A tryptophan on one of the target's helices, with a leucine close by, marks the place where this minibinder tucks in the end of its chain. The target is the hydrogenase expression protein HupH from Thermomonosporaceae, or possibly one domain of it. None of these binders has been made or tested, and their structures and binding effects are all predictions.

Target sequence: MATRRVLHVLPVAVPPPARAAFAEQLPAEIVDDDVAVEFTAPADGPLNMIDSAYERTLSDVAVLAAATGAQADGYAAVVVNSMSDSGLGALRSRLDIPVVGACQASMALAGVLGHRIGVITMWPPWHALYPSAASAAGLADRLVSVRDIGVRPDSAALLTGREDEIFPVLLDTARAAIDEDDVHVLILGSTTMHQSHRYLAEHLPIPVINPGAAAHQLVQQLLRAGLTHSRRGHPSPARPNDEFLAHLHQGR

Starting binder: MKKERGEIMTLKELIEYLKEQYPEQKKILDYAIDMVEESGEDPEVDPSGFSDDELIARVLEAYIL

Co-folded model of the target and the binder:
Amino acid sequence: MATRRVLHVLPVAVPPPARAAFAEQLPAEIVDDDVAVEFTAPADGPLNMIDSAYERTLSDVAVLAAATGAQADGYAAVVVNSMSDSGLGALRSRLDIPVVGACQASMALAGVLGHRIGVITMWPPWHALYPSAASAAGLADRLVSVRDIGVRPDSAALLTGREDEIFPVLLDTARAAIDEDDVHVLILGSTTMHQSHRYLAEHLPIPVINPGAAAHQLVQQLLRAGLTHSRRGHPSPARPNDEFLAHLHQGR
Amino acid sequence: MKKERGEIMTLKELIEYLKEQYPEQKKILDYAIDMVEESGEDPEVDPSGFSDDELIARVLEAYIL
Repeated sequence: MATRRVLHVLPVAVPPPARAAFAEQLPAEIVDDDVAVEFTAPADGPLNMIDSAYERTLSDVAVLAAATGAQADGYAAVVVNSMSDSGLGALRSRLDIPVVGACQASMALAGVLGHRIGVITMWPPWHALYPSAASAAGLADRLVSVRDIGVRPDSAALLTGREDEIFPVLLDTARAAIDEDDVHVLILGSTTMHQSHRYLAEHLPIPVINPGAAAHQLVQQLLRAGLTHSRRGHPSPARPNDEFLAHLHQGR
Repeated sequence: MKKERGEIMTLKELIEYLKEQYPEQKKILDYAIDMVEESGEDPEVDPSGFSDDELIARVLEAYIL
């Protein structure tokens, strides 16, 4: 049975044996039977969260370097697994296989489901990422709310079994987005906020988008439809410098 | 001296352990230690239910949006 391999690219360096753990973002029922999900990550890149243009630029180049060879390696599609959409346009200019970014895909899906789109994210530096993805999806005027819970993401809650302590705060913030901003559809601001998705979806009267899942489902639909990004809209580089990118990805 | 992973460690102790296991991740794990020190809290964690690979993935998950 031919299995189509879909590559998810993380926005920061992750050791190879740890990458498979990120598949927890994807409920088993949304992965097609003939699709194998694989995760990769840059060899080097941002040394912290993507909180500024500096880390974003590092992540753009790092993700491009990590995934530019995906088509030659036999992958059927690429998902940029981050709400930063790191390297998305560059990968589309370089690859013919479909490339989907988590934020742009979530915005496109939200636009199908409602007129007023909101994002719930963790903390203020991340606010700047969502308007550009909405604009890239043609939905800049429909992103009406970006709210955060003021919690700097850290490892402690996940490692102490306390990740659900923020669920009530997320819910209160989401209710404010509905009541005050008239939001029709919510997007979770990080692919790693997937743990809260079921809780929020069960307690809110509007659709809640799990962005890692949304991106994966979109790329599977593109594959089923035989569609990929337009080369006219994403011109190829005249002289690709894959040697430079390989050097960056090999720099462990 | 190899540190055997105990059932209860502080978060800082766990990240130091992971730095030894994943030397290519030293710089980002140094940042993780800086964040623990900046918070002023070093909570106890129970790593016994997780492999080393699962533990470093959970540490790094905080840096992915």

The binder has 65 residues and three helices. Its tail lies against the target's Trp126 and Leu129 and hydrogen bonds to the loop from Ser190 to Thr192. Its helices meet the target around Pro15, around Leu47, and from Arg152 to Thr160. Each step makes one or more swaps in the running best, which begins as the starting binder, and is judged against it.

## Step 1: position 64

The swap is isoleucine 64 to leucine, in the binder's tail. Ile64 rests against the target's Pro11, Val12, Phe22 and Thr192, with backbone hydrogen bonds to Ser190 and Thr192. The variant ranks about level, so the running best stands. Leu64 touches the target's Asn48 instead, suggesting a shifted tail. The contacts do not explain why that costs so little.

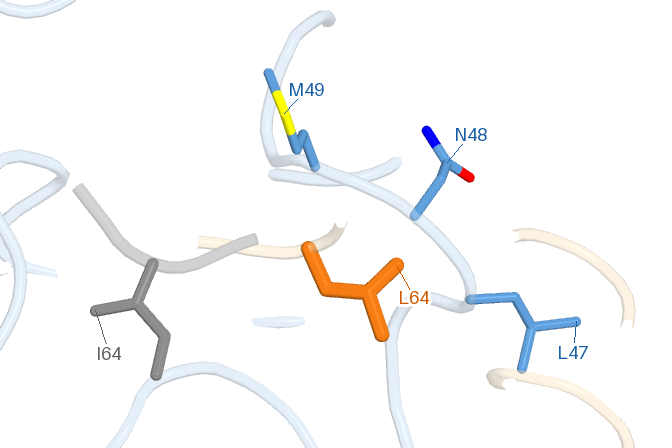
Isoleucine 64 to leucine, with the old binder laid onto the new pose, the old side chain gray, the new one orange, and target Leu47, Asn48 and Met49 blue. In every panel, a dashed line is a polar contact in that particular model; the text counts only contacts that most of the models share.

## Step 2: position 38

Glutamate 38 to tryptophan changes a residue of the binder's second helix that forms a salt bridge with the target's Arg152. This is predicted to impair binding, and Glu38 stays. The tryptophan still lies against Arg152, but a neutral ring probably cannot make up for the lost charge pairing.

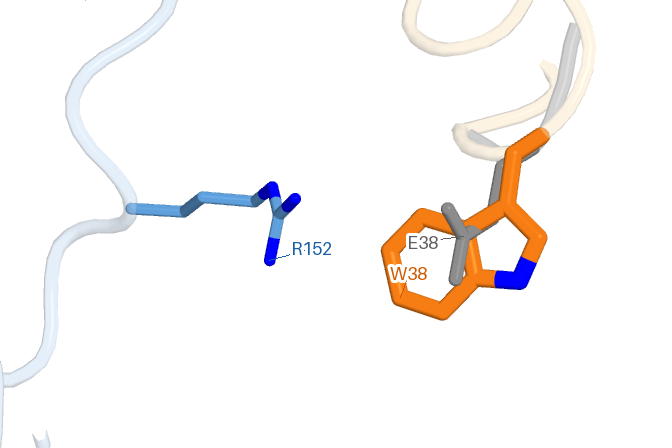
Glutamate 38 to tryptophan, beside target Arg152.

## Step 3: position 60

In the binder's third helix, leucine 60 to valine alters a side chain that touches the target's Val14. The design ranks far lower and is dropped. No reliable bound arrangement emerges, so there are no new contacts to read. Valine is shorter and less suited to helices, and either property might be responsible.

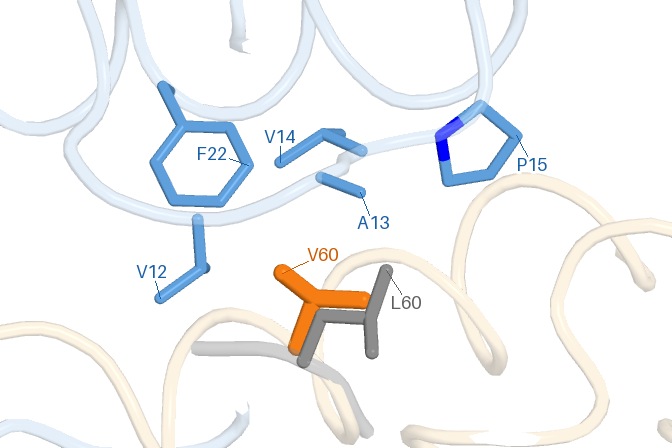
Leucine 60 to valine, with target Val12, Ala13, Val14, Pro15 and Phe22.

## Step 4: position 22

Tyrosine 22 to valine falls in a binder loop, where the tyrosine leans on the target's Pro15. The swap is predicted to diminish binding and is not kept. Val22 still reaches Pro15, but aromatic rings pair well with proline, and valine may cover it less fully. Elsewhere, binder Lys27 gains a salt bridge to target Asp44, while binder Glu38 loses its bridge to Arg152.

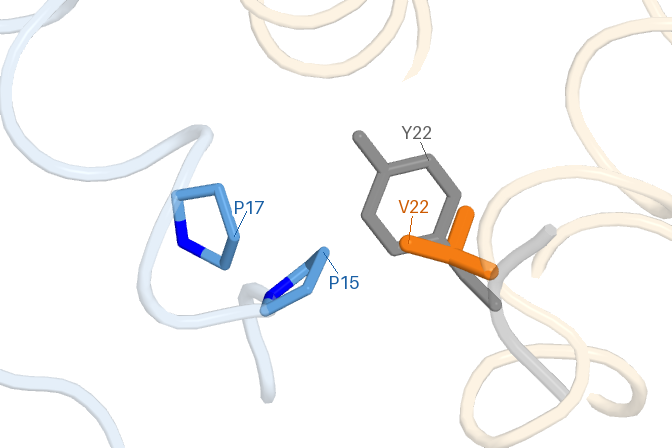
Tyrosine 22 to valine, near target Pro15 and Pro17.

## Step 5: position 43

Proline 43 to aspartate changes a binder loop residue that only grazes the target's Ala156. Predicted binding is essentially unchanged, and Pro43 remains. The aspartate merely brushes the target's Ala156 and Arg162, probably too loosely for its charge to matter.

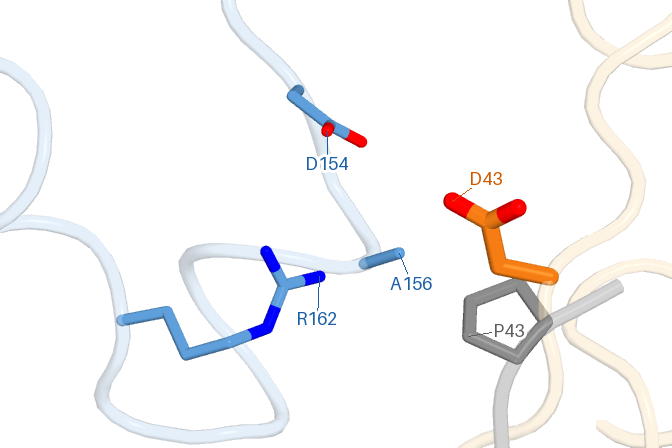
Proline 43 to aspartate, with target Asp154, Ala156 and Arg162.

## Step 6: position 62

Alanine 62 to methionine lengthens a side chain on the binder's third helix that meets the target's Asp154. The ranking hardly moves, so alanine stays. Met62 also reaches the target's Pro153 and Leu159, but binder Leu11 and Leu14 lose their contacts, and binder Val59 loses a hydrogen bond. Gains and losses may cancel.

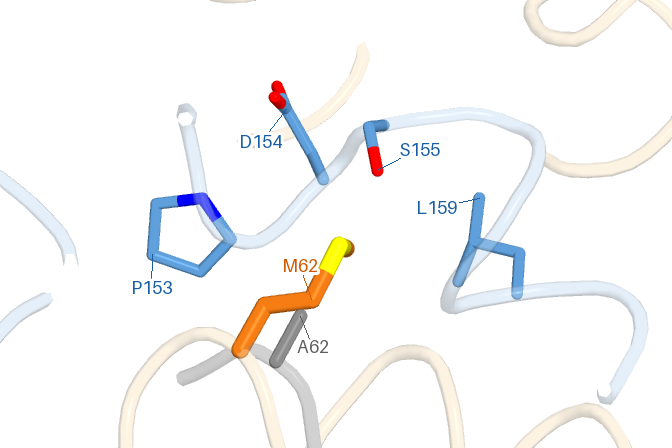
Alanine 62 to methionine, with target Pro153, Asp154, Ser155 and Leu159.

## Step 7: position 65

At the binder's C-terminus, the swap is leucine 65 to threonine. Leu65 sits among the target's Ile50, Met83, Ser84, Trp126, Leu129 and Ser190, with backbone hydrogen bonds to Met83, Ser190 and Thr191. The change is predicted to boost binding and enters the running best. Thr65 keeps those bonds, still touches Trp126 and Leu129, and adds a hydrogen bond to the target's Ser82. This partly polar pocket seems to suit a side chain offering both a hydroxyl and a methyl group.

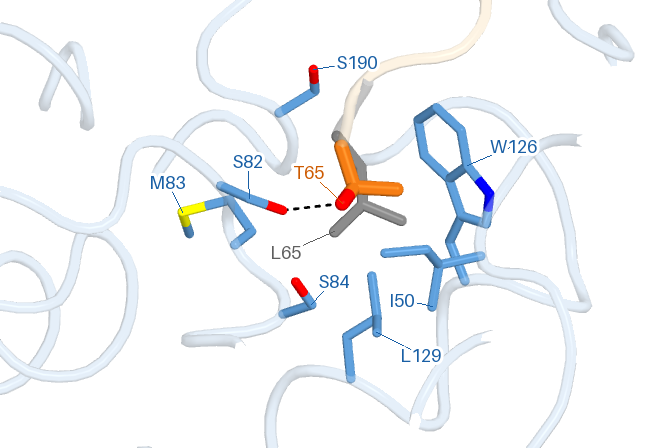
Leucine 65 to threonine, among target residues including Ser82, Met83, Trp126 and Leu129.

## Step 8: positions 28 and 61

Two swaps come together: isoleucine 28 to glutamine in the binder's second helix, and glutamate 61 to glutamine in its third. Ile28 touches the target's Val12 and Leu47. Glu61 lies against the target's Phe22, Leu158 and Thr192 and hydrogen bonds to Thr192 and Gln195. The pair ranks higher, and both are carried forward.

Gln28 keeps the Leu47 contact and hydrogen bonds to the backbone of the target's Ala13, which an isoleucine side chain cannot do. Gln61 retains Phe22 and the backbone bond to Thr192 but gives up Gln195. Binder Arg58 also gains a bond to the backbone of target Leu158. This step alone cannot divide the credit between the swaps.

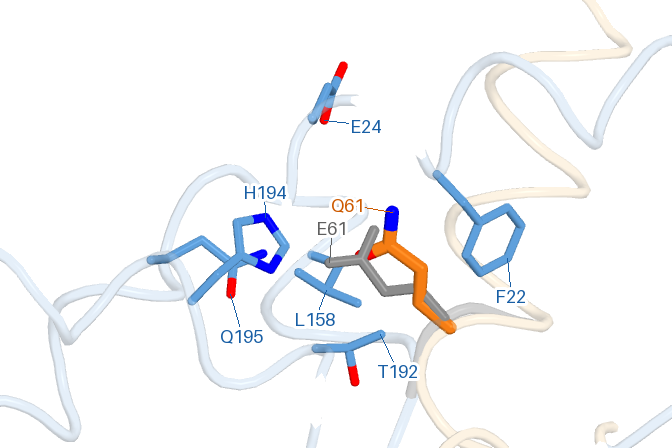
Glutamate 61 to glutamine, with target residues including Phe22, Leu158, Thr192 and Gln195.

## Step 9: position 41

Glutamate 41 to asparagine affects a binder loop residue with no lasting hold on the target. The variant ranks lower and is set aside. Asn41 makes no stable contact either. Binder Leu11, Leu14 and Met35 lose contacts while other residues gain some, so the effect may be indirect, perhaps through the shape of the loop.

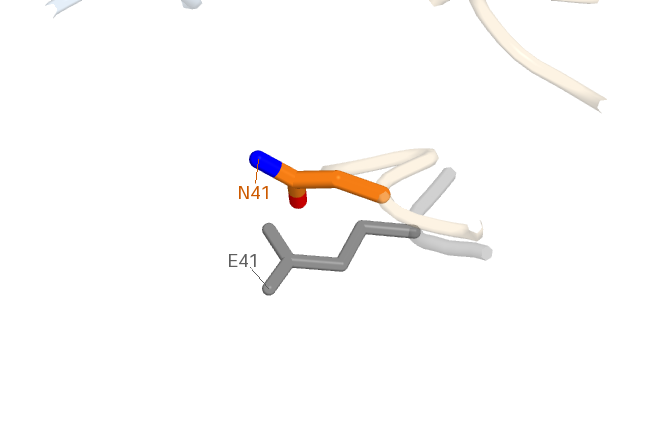
Glutamate 41 to asparagine, with the old binder laid onto the new pose and no target residue near enough to draw.

## Step 10: position 56

Isoleucine 56 to tyrosine places a ring on the binder's third helix, where the isoleucine meets the target's Pro15. It is predicted to impair binding, so Ile56 is retained. Tyr56 touches the target's Val14, Pro15 and Ala18 and bonds to the Ala13 backbone. However, binder Leu60 loses Val14, and binder Val59 no longer nestles against target Ser155. The bulky ring may win its contacts by displacing more valuable ones.

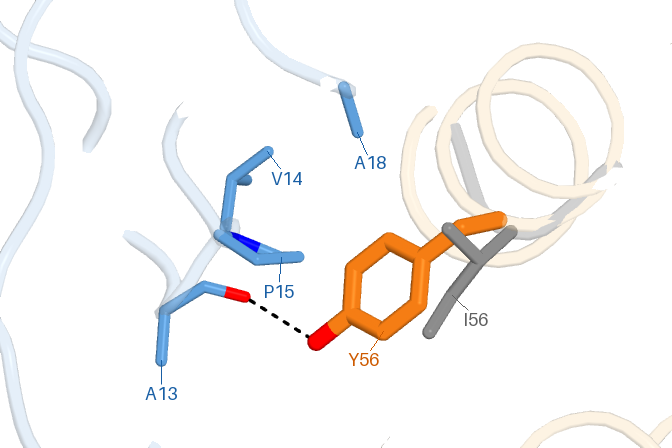
Isoleucine 56 to tyrosine, with target Ala13, Val14, Pro15 and Ala18.

## Step 11: position 59

Valine 59 to aspartate also lies in the binder's third helix. Val59 presses on the target's Ser155 and makes a backbone hydrogen bond to it. The swap is predicted to diminish binding sharply and is discarded. The binder can no longer be placed with confidence. Plausibly, a charge is costly to bury so near the target's Ala156 and Leu159, and aspartate may also weaken the helix.

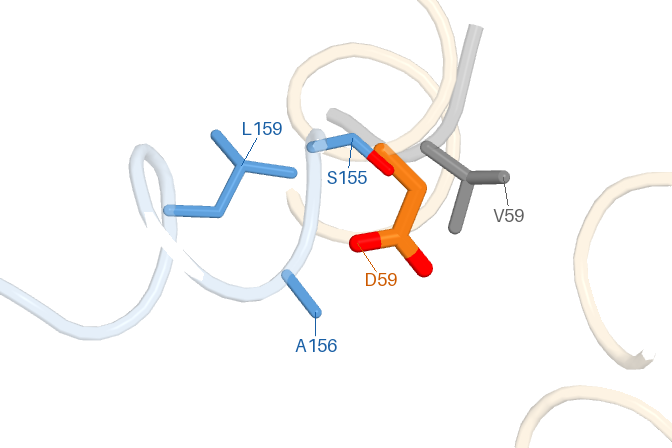
Valine 59 to aspartate, with target Ser155, Ala156 and Leu159.

## Step 12: position 64

Isoleucine 64 to threonine returns to the binder's tail, where Ile64 now touches the target's Pro11, Phe22 and Thr192 and has backbone bonds to Ser190 and Thr192. The two designs rank about equally, and isoleucine stays. Thr64 keeps Pro11 and Phe22 but not the bonds, while binder Arg58 gains a salt bridge and Glu38 loses one. Together with step 1, this suggests some tolerance for side chains of similar size.

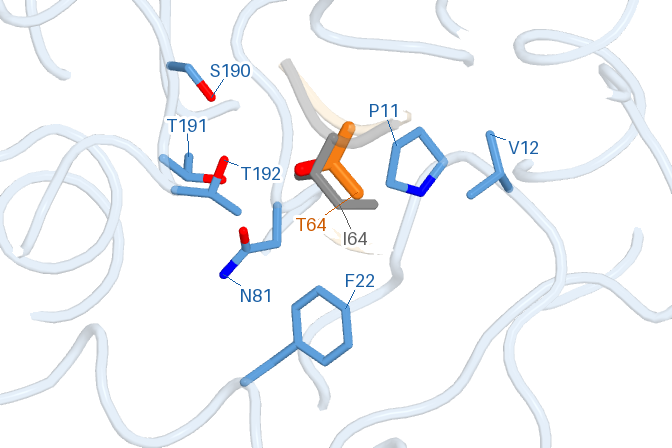
Isoleucine 64 to threonine, with target residues including Pro11, Phe22, Ser190 and Thr192.

## Step 13: positions 22 and 63

This step combines tyrosine 22 to isoleucine, in a binder loop, with tyrosine 63 to tryptophan, in the third helix. Tyr22 touches the target's Pro15, and Tyr63 the target's Leu47 and Asn48. The design ranks much lower, and neither swap survives. Ile22 keeps Pro15, while Trp63 keeps Asn48, loses Leu47 and forms a backbone bond with target Met49. The binder's Glu38 salt bridge also disappears. Step 4 makes the missing ring at position 22 a suspect, but neither swap is isolated here.

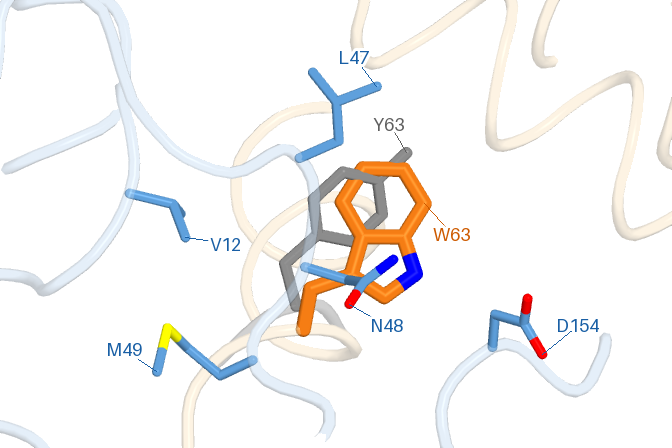
Tyrosine 63 to tryptophan, with target residues including Leu47, Asn48 and Met49.

## Step 14: position 28

Glutamine 28 to isoleucine restores the binder's original residue while leaving Gln61 in place. Gln28 touches the target's Leu47 and bonds to the Ala13 backbone. The reversal is predicted to impair binding, so glutamine stays. Ile28 meets the target's Asn48 instead. This isolates a benefit from Gln28, probably through its hydrogen bond, and leaves the contribution of Gln61 unknown.

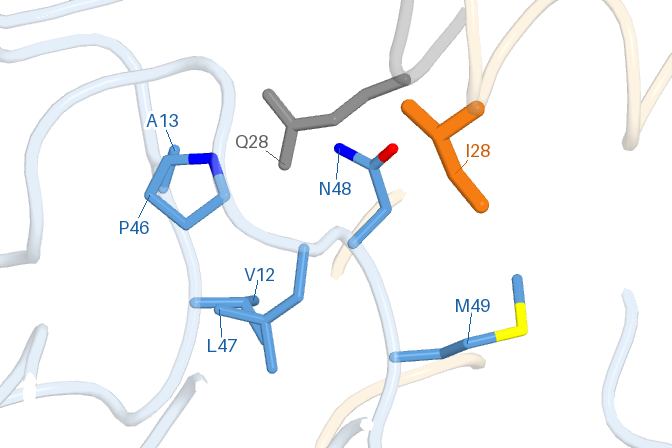
Glutamine 28 to isoleucine, with target residues including Ala13, Leu47 and Asn48.

## Step 15: position 11

Leucine 11 to valine shortens a side chain on the binder's first helix that rests on the target's Ala156. The swap is predicted to improve binding and joins the running best. Val11 keeps Ala156, and binder Ile15 and Val59 now reach the target's Leu159, although binder Arg58 leaves it. The smaller residue may let the helices settle more snugly around that leucine.

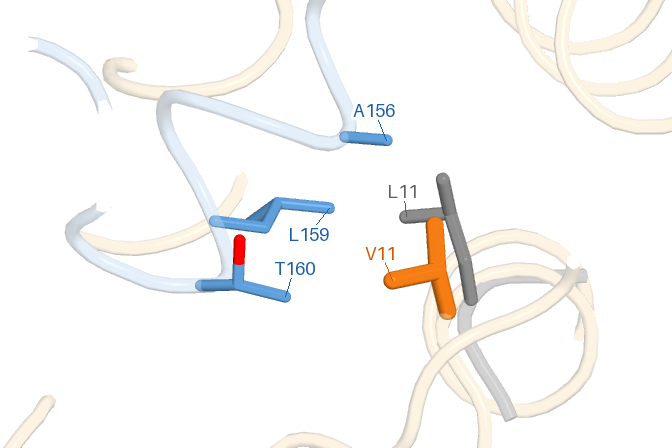
Leucine 11 to valine, with target Ala156, Leu159 and Thr160.

## The resulting design

The overall best carries leucine 11 to valine, isoleucine 28 to glutamine, glutamate 61 to glutamine and leucine 65 to threonine. It ranks far higher than the starting binder, and its interface is predicted with confidence.

Final binder: MKKERGEIMTVKELIEYLKEQYPEQKKQLDYAIDMVEESGEDPEVDPSGFSDDELIARVLQAYIT

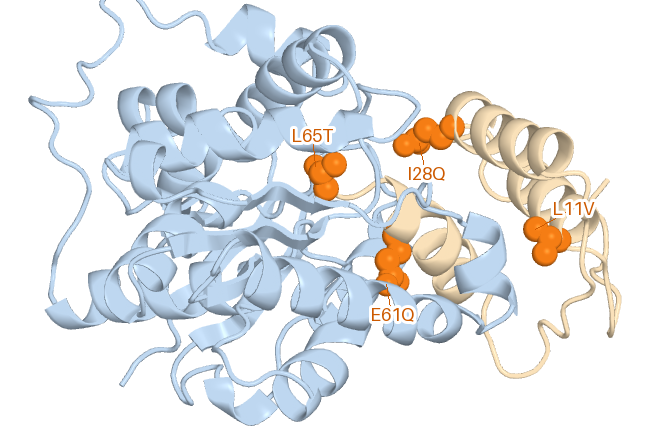
The whole final complex, with the target pale blue, the binder pale orange and the side chains that differ from the start as orange spheres.

## What this target wants

The predictions favor a binder tail whose backbone bonds to the target's Met83, Ser190 and Thr191, with threonine at position 65 reaching target Ser82 beside Trp126. They also favor glutamine at binder position 28, facing the target's Ala13 backbone, and glutamate at 38, facing its Arg152.

Around these polar contacts, the modelled interface prefers closely fitted hydrophobic side chains. Binder Val11 and Val59 serve the target's Ser155 to Leu159 stretch, while binder Tyr22, Ile56 and Leu60 cover its Val14 and Pro15. Binder positions 43, 62 and 64 tolerate the swaps tried without gaining from them.

The predictions argue most strongly against aspartate at 59, valine at 60, and isoleucine at 22 combined with tryptophan at 63. They also disfavor valine at 22, asparagine at 41, and bulky rings at 38 or 56. A larger side chain may touch more of this target and still lower predicted binding if its neighbors lose their hold.